Side-chain replacements in a minibinder against an acyl-CoA dehydrogenase

The target is an acyl-CoA dehydrogenase from Rhodospirillales, possibly a single domain of it. The site is a helical surface combining basic, aromatic and small side chains.

Target sequence: MVGRSAVIRRQLTLAINAALGDETRYAAKLQAGGDFGAAKLAWAAIAEIRLALGSCASHDDDVYALHLGESLMDKRRDYLDLWDDPDGIGTSSFSRILDLVDSVT

Starting binder, 72 residues: SEKEKEIVEKIEKLIKEKYGDEVVDFEGEILYDEDEDKFYFAAPPIPGLDFDDPKGQEVFKEIQKIVDEYNN

Computed backbone of the complex, before any changes:
Amino acid sequence: MVGRSAVIRRQLTLAINAALGDETRYAAKLQAGGDFGAAKLAWAAIAEIRLALGSCASHDDDVYALHLGESLMDKRRDYLDLWDDPDGIGTSSFSRILDLVDSVT
Amino acid sequence: SEKEKEIVEKIEKLIKEKYGDEVVDFEGEILYDEDEDKFYFAAPPIPGLDFDDPKGQEVFKEIQKIVDEYNN
Repeated sequence: MVGRSAVIRRQLTLAINAALGDETRYAAKLQAGGDFGAAKLAWAAIAEIRLALGSCASHDDDVYALHLGESLMDKRRDYLDLWDDPDGIGTSSFSRILDLVDSVT
Repeated sequence: SEKEKEIVEKIEKLIKEKYGDEVVDFEGEILYDEDEDKFYFAAPPIPGLDFDDPKGQEVFKEIQKIVDEYNN
């Protein structure tokens, strides 16, 4: 029997994967247009978001969204420590995913 | 799809024939945008072919020419 926390986690995961698909397409379009600086920032953010997702795979369903939010904030800090992102290219990817996490917490 | 596989095979052939071992651990995928009806090559920067390097930018531009064959 699938509990409420498991349903919420499944729906959150589907929404995040759809949003990451959009962010990946955005990064690929920057790349195709020759905007390699912006593309590098976009890909770096996507990579950090995917690391946060992977780090949270083993959590129990009832605490998953809380821990994912914390991991995303940690990875956002790591990203901003490494990259100068004044136009918010990668930062906007973090905000989009964090908004999804916040919607269920 | 069959077109995505064909594009990937052409890209892998280009990398192997023209750049040899300079492009190691090539990991890319072809994305299809249904709204635009276009294919895009999606790969983060790879070692030796960084976006900061003119050679890396040239490799990517050649890959984009292959992708553009399926968009035109």

The site comprises target residues Thr24, Arg25, Ala28, Lys29, Gln31, Ala32, Phe36, Lys40 and Trp43. All structures and changes in binding described here come from computation, not experiment. Each mutant is made from, and compared with, the working design, meaning the best binder so far. Replaced residues always belong to the binder.

1. The mutant has glutamine in place of Tyr40, tyrosine in place of Phe41 and glycine in place of Phe51. Tyr40 lies against target Ala28, Lys29 and Ala32, Phe41 grazes target Ala28 and Gln31, and Phe51 meets target Gln31, Phe36, Ala39 and Lys40. The combination is predicted to reduce affinity. No reliable binding arrangement emerges, plausibly because two well-packed rings are removed together.

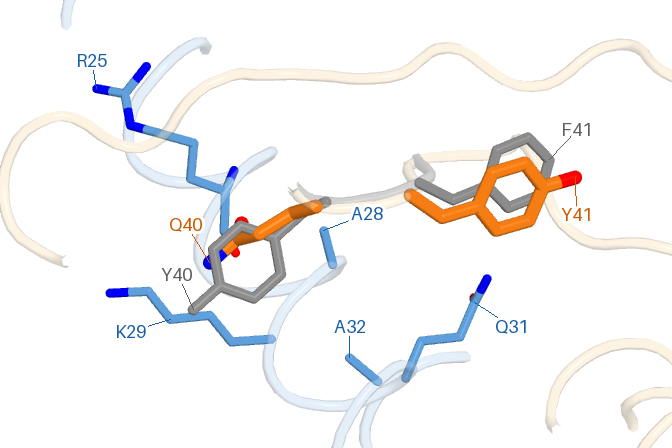
Gln40 and Tyr41 with target Arg25, Ala28, Lys29, Gln31 and Ala32; old side chains are gray, new ones orange and target residues blue. Throughout, dashed lines are the polar contacts of just the one model drawn; the text counts only contacts that most of the models share.

2. Arginine goes in place of Tyr40, which covers target Ala28, Lys29 and Ala32, and lysine in place of Gln57, which touches target Phe36. In summary, the pair is a predicted setback. The binder's placement is again uncertain. Arginine probably covers the alanines poorly and brings positive charge close to target Lys29.

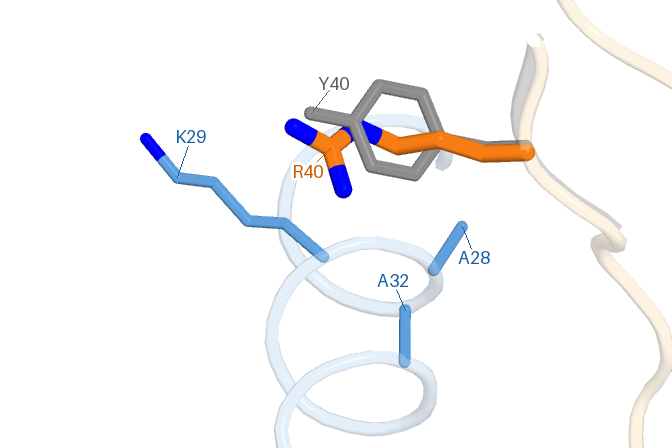
Arginine in place of Tyr40, with target Ala28, Lys29 and Ala32.

3. The replacements are isoleucine in place of Leu31, leucine in place of Phe41 and lysine in place of Gln57. Leu31 contacts target Thr24 and Arg25, Phe41 skims target Ala28 and Gln31, and Gln57 meets target Phe36. In the modelled complex, this mutant is predicted to bind more favorably, and it becomes the working design. Ile31 and Lys57 retain target Arg25 and Phe36, respectively, while the Leu41 backbone hydrogen-bonds to target Gln31, perhaps because a smaller side chain lets the strand settle. Lys57 is evidently tolerable, which casts suspicion on Arg40 in mutant 2.

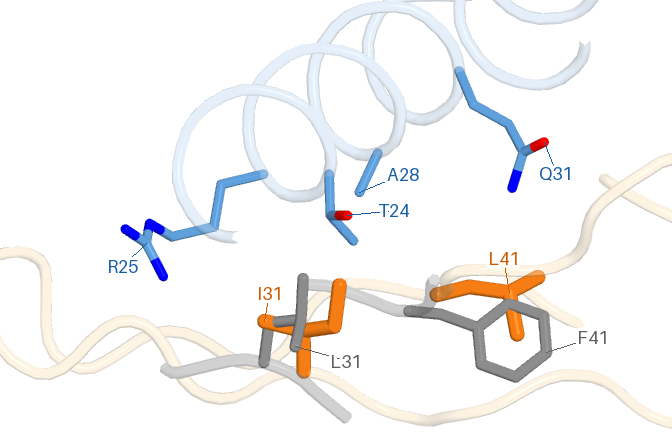
Ile31 and Leu41 with target Thr24, Arg25, Ala28 and Gln31.

4. This mutant carries glutamate in place of Asp33, tryptophan in place of Phe60 and isoleucine in place of Gln64. Asp33 pairs with target Lys29, Phe60 rests on target Gln31 and Phe36, and Gln64 has no lasting contact. Against the target, it shows essentially no change in computed affinity and is not kept. Glu33 shifts its salt bridge to target Arg25, Trp60 keeps the same partners, and Ile64 reaches target Ala32 and Phe36. Losses elsewhere, including the Leu41 hydrogen bond, may offset these gains.

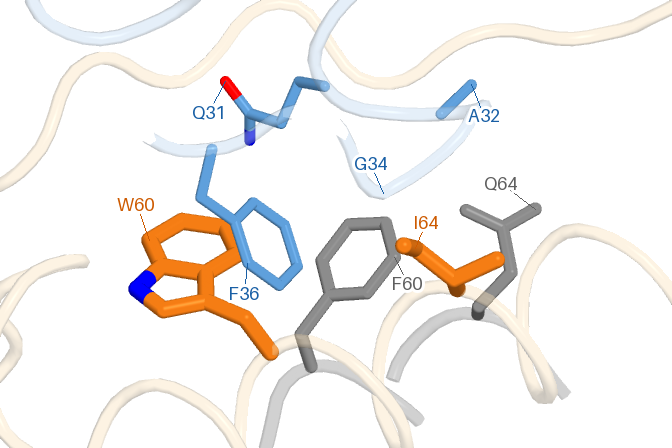
Trp60 and Ile64 with target Gln31, Ala32, Gly34 and Phe36.

5. Lysine goes in place of both Glu36 and Leu41, and glutamate in place of Phe60. The old residues supply, respectively, a salt bridge to target Lys29, a backbone hydrogen bond to target Gln31, and packing against target Gln31 and Phe36. Put simply, the binder is predicted to stick far less tightly. The complex cannot be modelled with confidence. Likely causes are repulsion from target Lys29 and charges placed where nonpolar side chains sat.

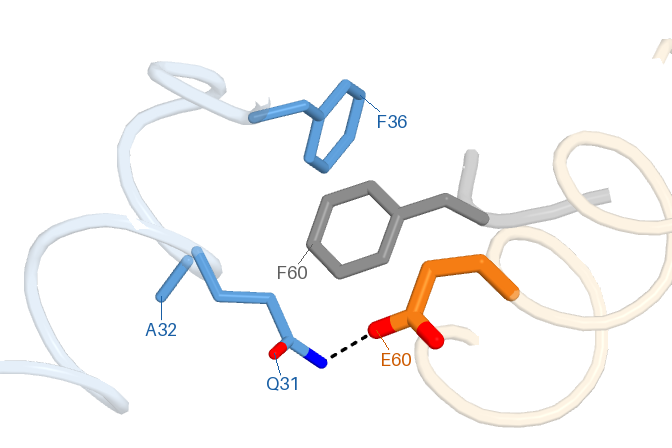
Glutamate in place of Phe60, with target Gln31, Ala32 and Phe36.

6. The mutant has leucine in place of Ala43, which brushes target Gln31 and Trp43, and methionine in place of Pro44, which lies against target Trp43. The pair is predicted to reduce affinity. Leu43 remains peripheral, Met44 touches target Trp43 and Ala47, and binder Asp52 leaves target Phe36. Losing proline's rigidity may cost the loop more than the added reach returns.

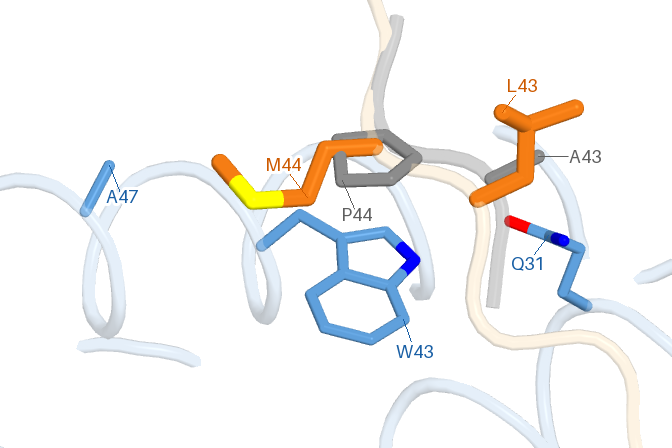
Leu43 and Met44 with target Gln31, Trp43 and Ala47.

7. Phenylalanine goes in place of Tyr32, which has no stable target contact, and aspartate in place of Glu36, which pairs with target Lys29. The predicted result is an improvement, and both are carried forward. Phe32 stays off the interface and Asp36 keeps the salt bridge; binder Asp33 gains contact with target Arg25, while binder Pro45 leaves target Trp43. A shorter acid may sacrifice less mobility on pairing, although its contribution is not isolated.

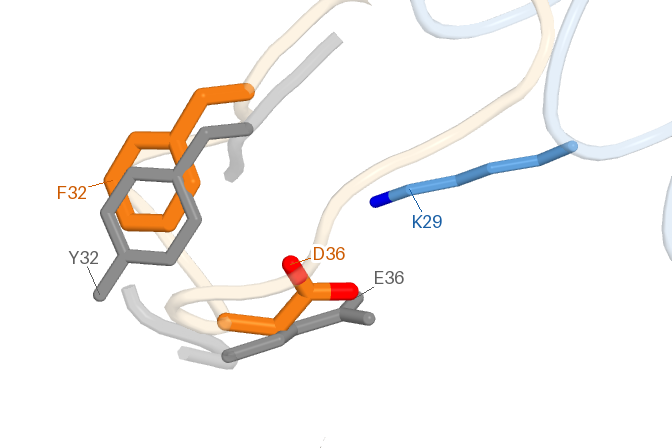
Phe32 and Asp36 with target Lys29.

8. The replacements are methionine in place of Leu41, whose backbone bonds to target Gln31, and histidine in place of Asp52, which touches target Phe36. In simulations, the mutant is predicted to bind less favorably than the working design. Met41 preserves the hydrogen bond, and His52 contacts target Phe36 and Lys40. Removing a negative charge near that lysine could explain the decline.

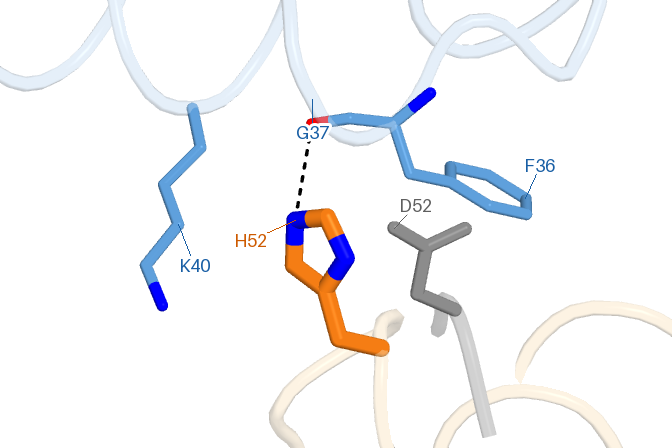
Histidine in place of Asp52, with target Phe36, Gly37 and Lys40.

9. This mutant carries alanine in place of Leu41, leucine in place of Ala43 and tyrosine in place of Phe60. The backbones of Leu41 and Ala43 bond to target Gln31 and Trp43, respectively, and Phe60 covers target Gln31, Ala32 and Phe36. Computed affinity is about unchanged, and the working design stands. Ala41 keeps its bond, Leu43 loses its own, and Tyr60 retains target Gln31 and Phe36. Position 60 appears to accept different aromatic rings.

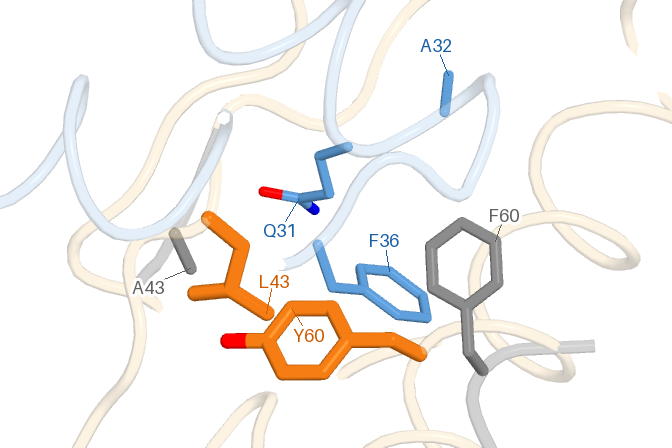
Leu43 and Tyr60 with target Gln31, Ala32 and Phe36.

10. Serine goes in place of Ala43, whose backbone bonds to target Trp43, and proline in place of Ile46, which makes no persistent contact. Put simply, the binder is expected to stick more tightly, and both replacements are adopted. The Ser43 backbone bonds to target Gln31, while Pro46 stays clear of the target. The benefit may come from a loop better shaped for binding.

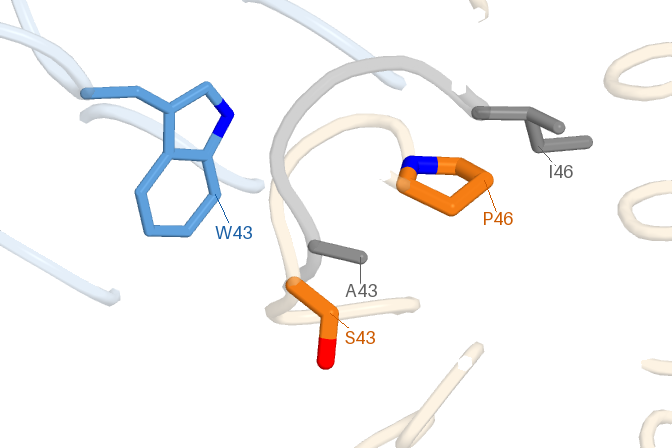
Ser43 and Pro46 with target Trp43.

11. The mutant has phenylalanine in place of Asp33 and leucine in place of both Ser43 and Phe51. Asp33 pairs with target Lys29, Ser43 bonds to target Gln31, and Phe51 lies against target Gln31 and Phe36. The combination is predicted to reduce affinity sharply. Phe33 meets target Arg25 and Ala28, Leu43 keeps the backbone bond, and Leu51 trades target Gln31 for Ala39 and Lys40. Binder Asp35 takes over target Lys29 from Asp33 and Asp36, probably too little compensation for the lost acid and ring.

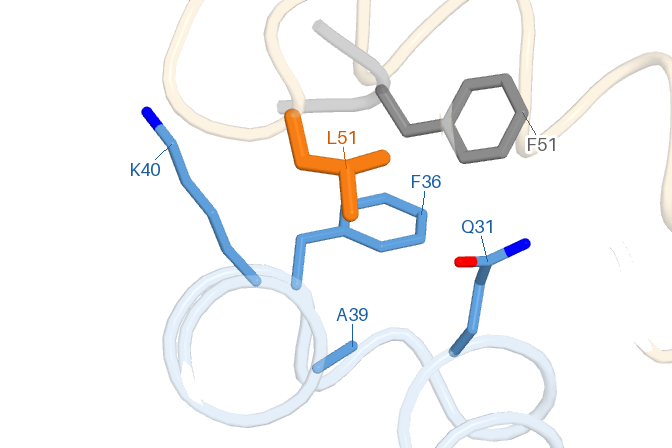
Leucine in place of Phe51, with target Gln31, Phe36, Ala39 and Lys40.

12. Glutamate goes in place of Asp36, a partner of target Lys29, and alanine in place of Ser43, which bonds to target Gln31. In summary, these two reversions are a large predicted setback. Both interactions survive, although binder Asp52 moves from target Phe36 to Lys40 and binder Phe60 loses target Ala32. At least one of Asp36 and Ser43 evidently matters, but the contacts do not explain the size of the loss.

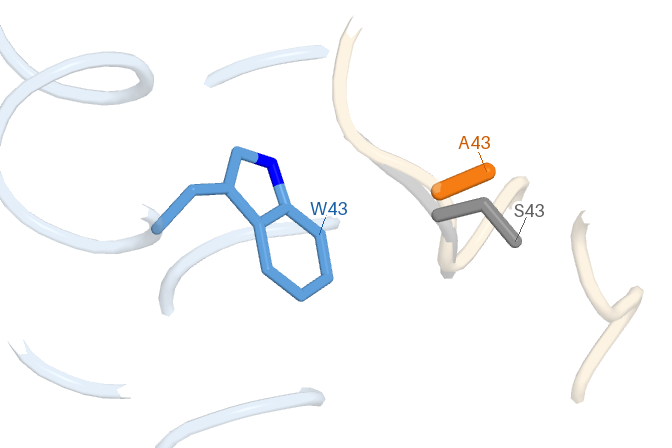
Alanine in place of Ser43, with target Trp43.

13. The replacements are alanine in place of Val8, tyrosine in place of Phe51 and asparagine in place of Asp68. Only Phe51 regularly touches the target, at Gln31 and Phe36. In the modelled complex, the mutant is predicted to bind more favorably, and it becomes the working design. Tyr51 keeps both partners, while Ala8 and Asn68 remain off the interface. The hydroxyl may suit a partly polar environment, but no new contact accounts for the gain.

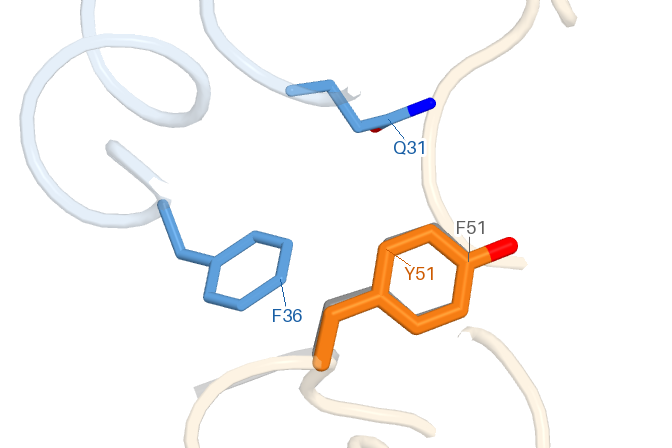
Tyrosine in place of Phe51, with target Gln31 and Phe36.

14. This mutant carries arginine in place of Lys16, lysine in place of Glu27 and alanine in place of Gly28, none of which engages the target. Computed affinity is about unchanged, and the replacements are dropped. The new residues also make no lasting contact, the likely reason for the indifference.

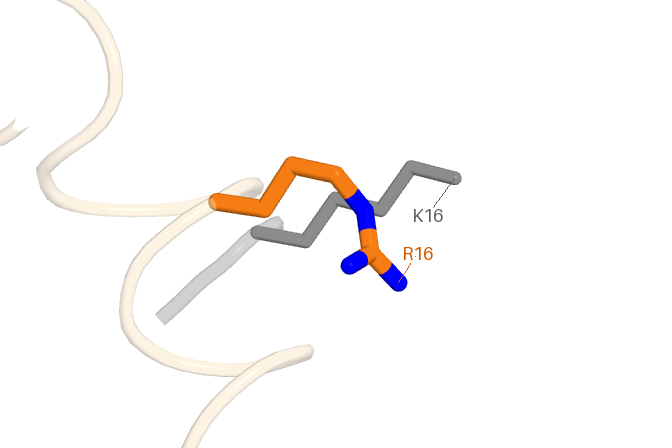
Arginine in place of Lys16, with no target residue near enough to show.

15. Glutamate goes in place of Ile31, aspartate in place of Tyr40 and lysine in place of Tyr51. Ile31 touches target Arg25, Tyr40 covers target Ala28, Lys29 and Ala32, and Tyr51 meets target Gln31 and Phe36. Put simply, the binder is predicted to stick far less tightly. No dependable docking geometry remains. Even beside basic target residues, acids apparently cannot make up for so much lost nonpolar packing.

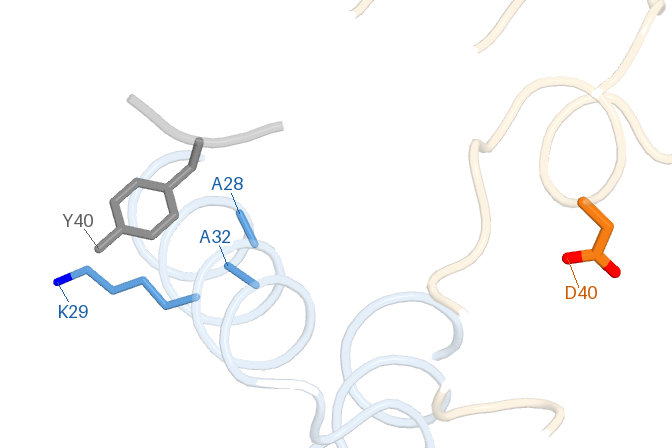
Aspartate in place of Tyr40, overlaid on the earlier design's pose, with target Ala28, Lys29 and Ala32.

16. The mutant has phenylalanine in place of Leu41, lysine in place of Tyr51 and glutamate in place of Lys65. Leu41 here only grazes target Ala28 and Gln31, Tyr51 rests on target Gln31 and Phe36, and Lys65 has no regular partner. The set is predicted to reduce affinity greatly. Phe41 stays marginal, Glu65 gains nothing, and Lys51 retains only target Phe36. A flexible, charged chain is probably a poor substitute for the ring.

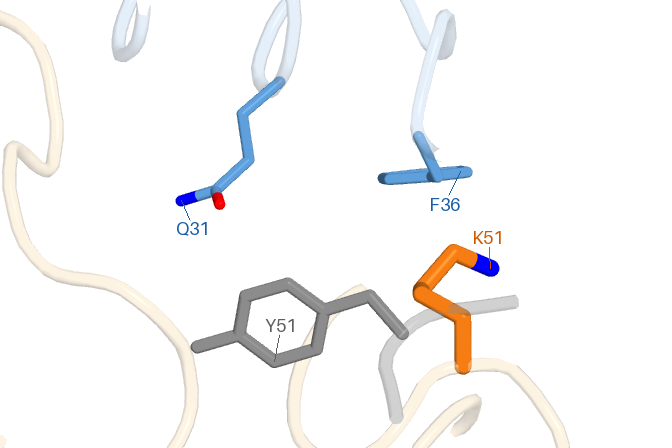
Lysine in place of Tyr51, with target Gln31 and Phe36.

17. Methionine goes in place of Asp52, which touches target Phe36, and leucine in place of Phe60, which covers target Gln31, Ala32 and Phe36. The predicted result is a large setback. Met52 keeps its contact, but Leu60 misses target Ala32. Since Tyr60 also missed it without a net penalty, the loss of aromatic surface or of the acid is the likelier cause.

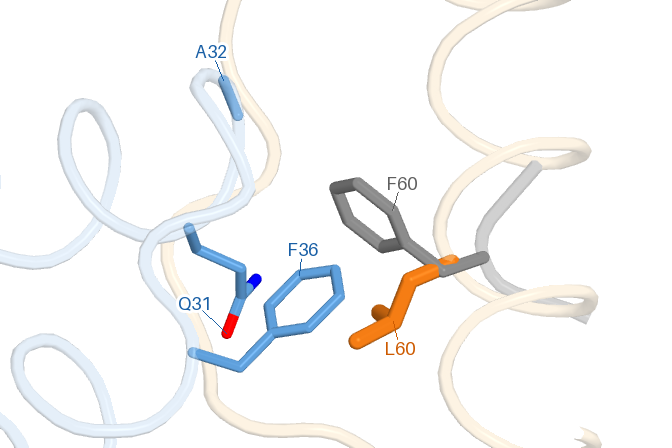
Leucine in place of Phe60, with target Gln31, Ala32 and Phe36.

18. The replacements are glutamate in place of Lys18 and tyrosine in place of Phe26, both lacking stable target contacts. In simulations, the mutant is predicted to bind about as favorably as the working design, which is retained. Neither new residue engages the target, and the returning backbone bond from Leu41 to target Gln31 brings no evident benefit.

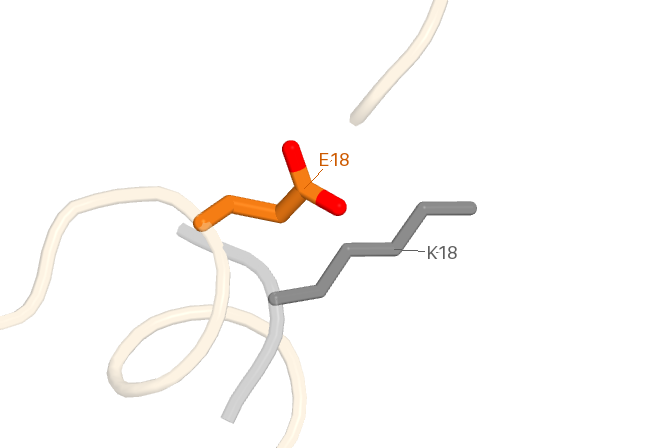
Glutamate in place of Lys18, with the old binder overlaid on the new pose and no target residue near enough to show.

19. This mutant carries leucine in place of Ile31, asparagine in place of Asp52 and glutamine in place of Phe60. Ile31 touches target Arg25, Asp52 meets target Phe36, and Phe60 covers target Gln31, Ala32 and Phe36. Against the target, it shows a loss in computed affinity. Leu31 keeps its partner, Asn52 only skims target Phe36 and Gly37, and Gln60 retains just Phe36. Again, the missing ring or charge is probably responsible.

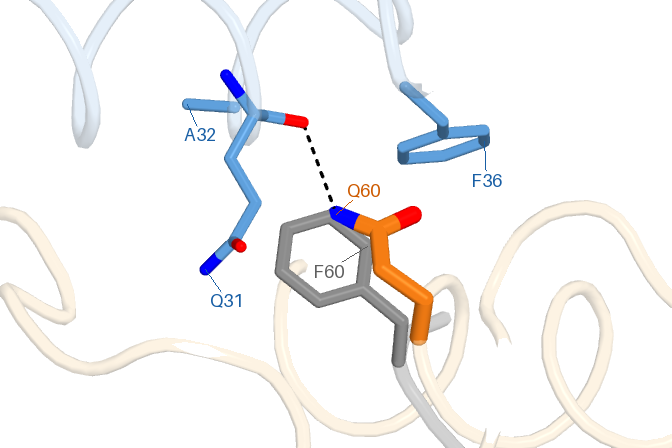
Glutamine in place of Phe60, with target Gln31, Ala32 and Phe36.

The best design overall is mutant 13, which includes the replacements from mutants 3, 7 and 10. Its interface is modelled with confidence, and it is predicted to bind far better than the starting binder.

Final sequence: SEKEKEIAEKIEKLIKEKYGDEVVDFEGEIIFDEDDDKFYLASPPPPGLDYDDPKGKEVFKEIQKIVNEYNN

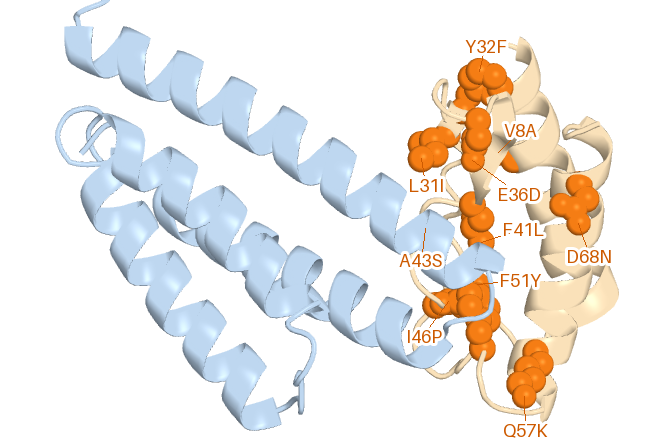
The final complex, with the target pale blue, the binder pale orange and side chains that differ from the start as orange spheres.

The predictions favor three aromatic anchors on the binder: tyrosine at 40 over target Ala28, Lys29 and Ala32, and rings at 51 and 60 against target Gln31 and Phe36. The best design has Tyr51 and Phe60, although tyrosine or tryptophan appears tolerable at 60. Around these, the predictions favor acids, with binder Asp33 and Asp36 pairing with target Lys29, Asp50 pairing with target Lys40, and Asp52 beside target Phe36. Binder Ile31 lies against target Arg25, while a compact loop presents the Ser43 backbone to target Gln31 and Pro44 to target Trp43.

Because replacements were made in groups, these individual preferences remain inferences. The predictions argue against nonaromatic residues at binder positions 40, 51 and 60, positive charge facing target Lys29, and removal of Asp52. Larger side chains that merely add contacts bring no dependable gain in modelled affinity.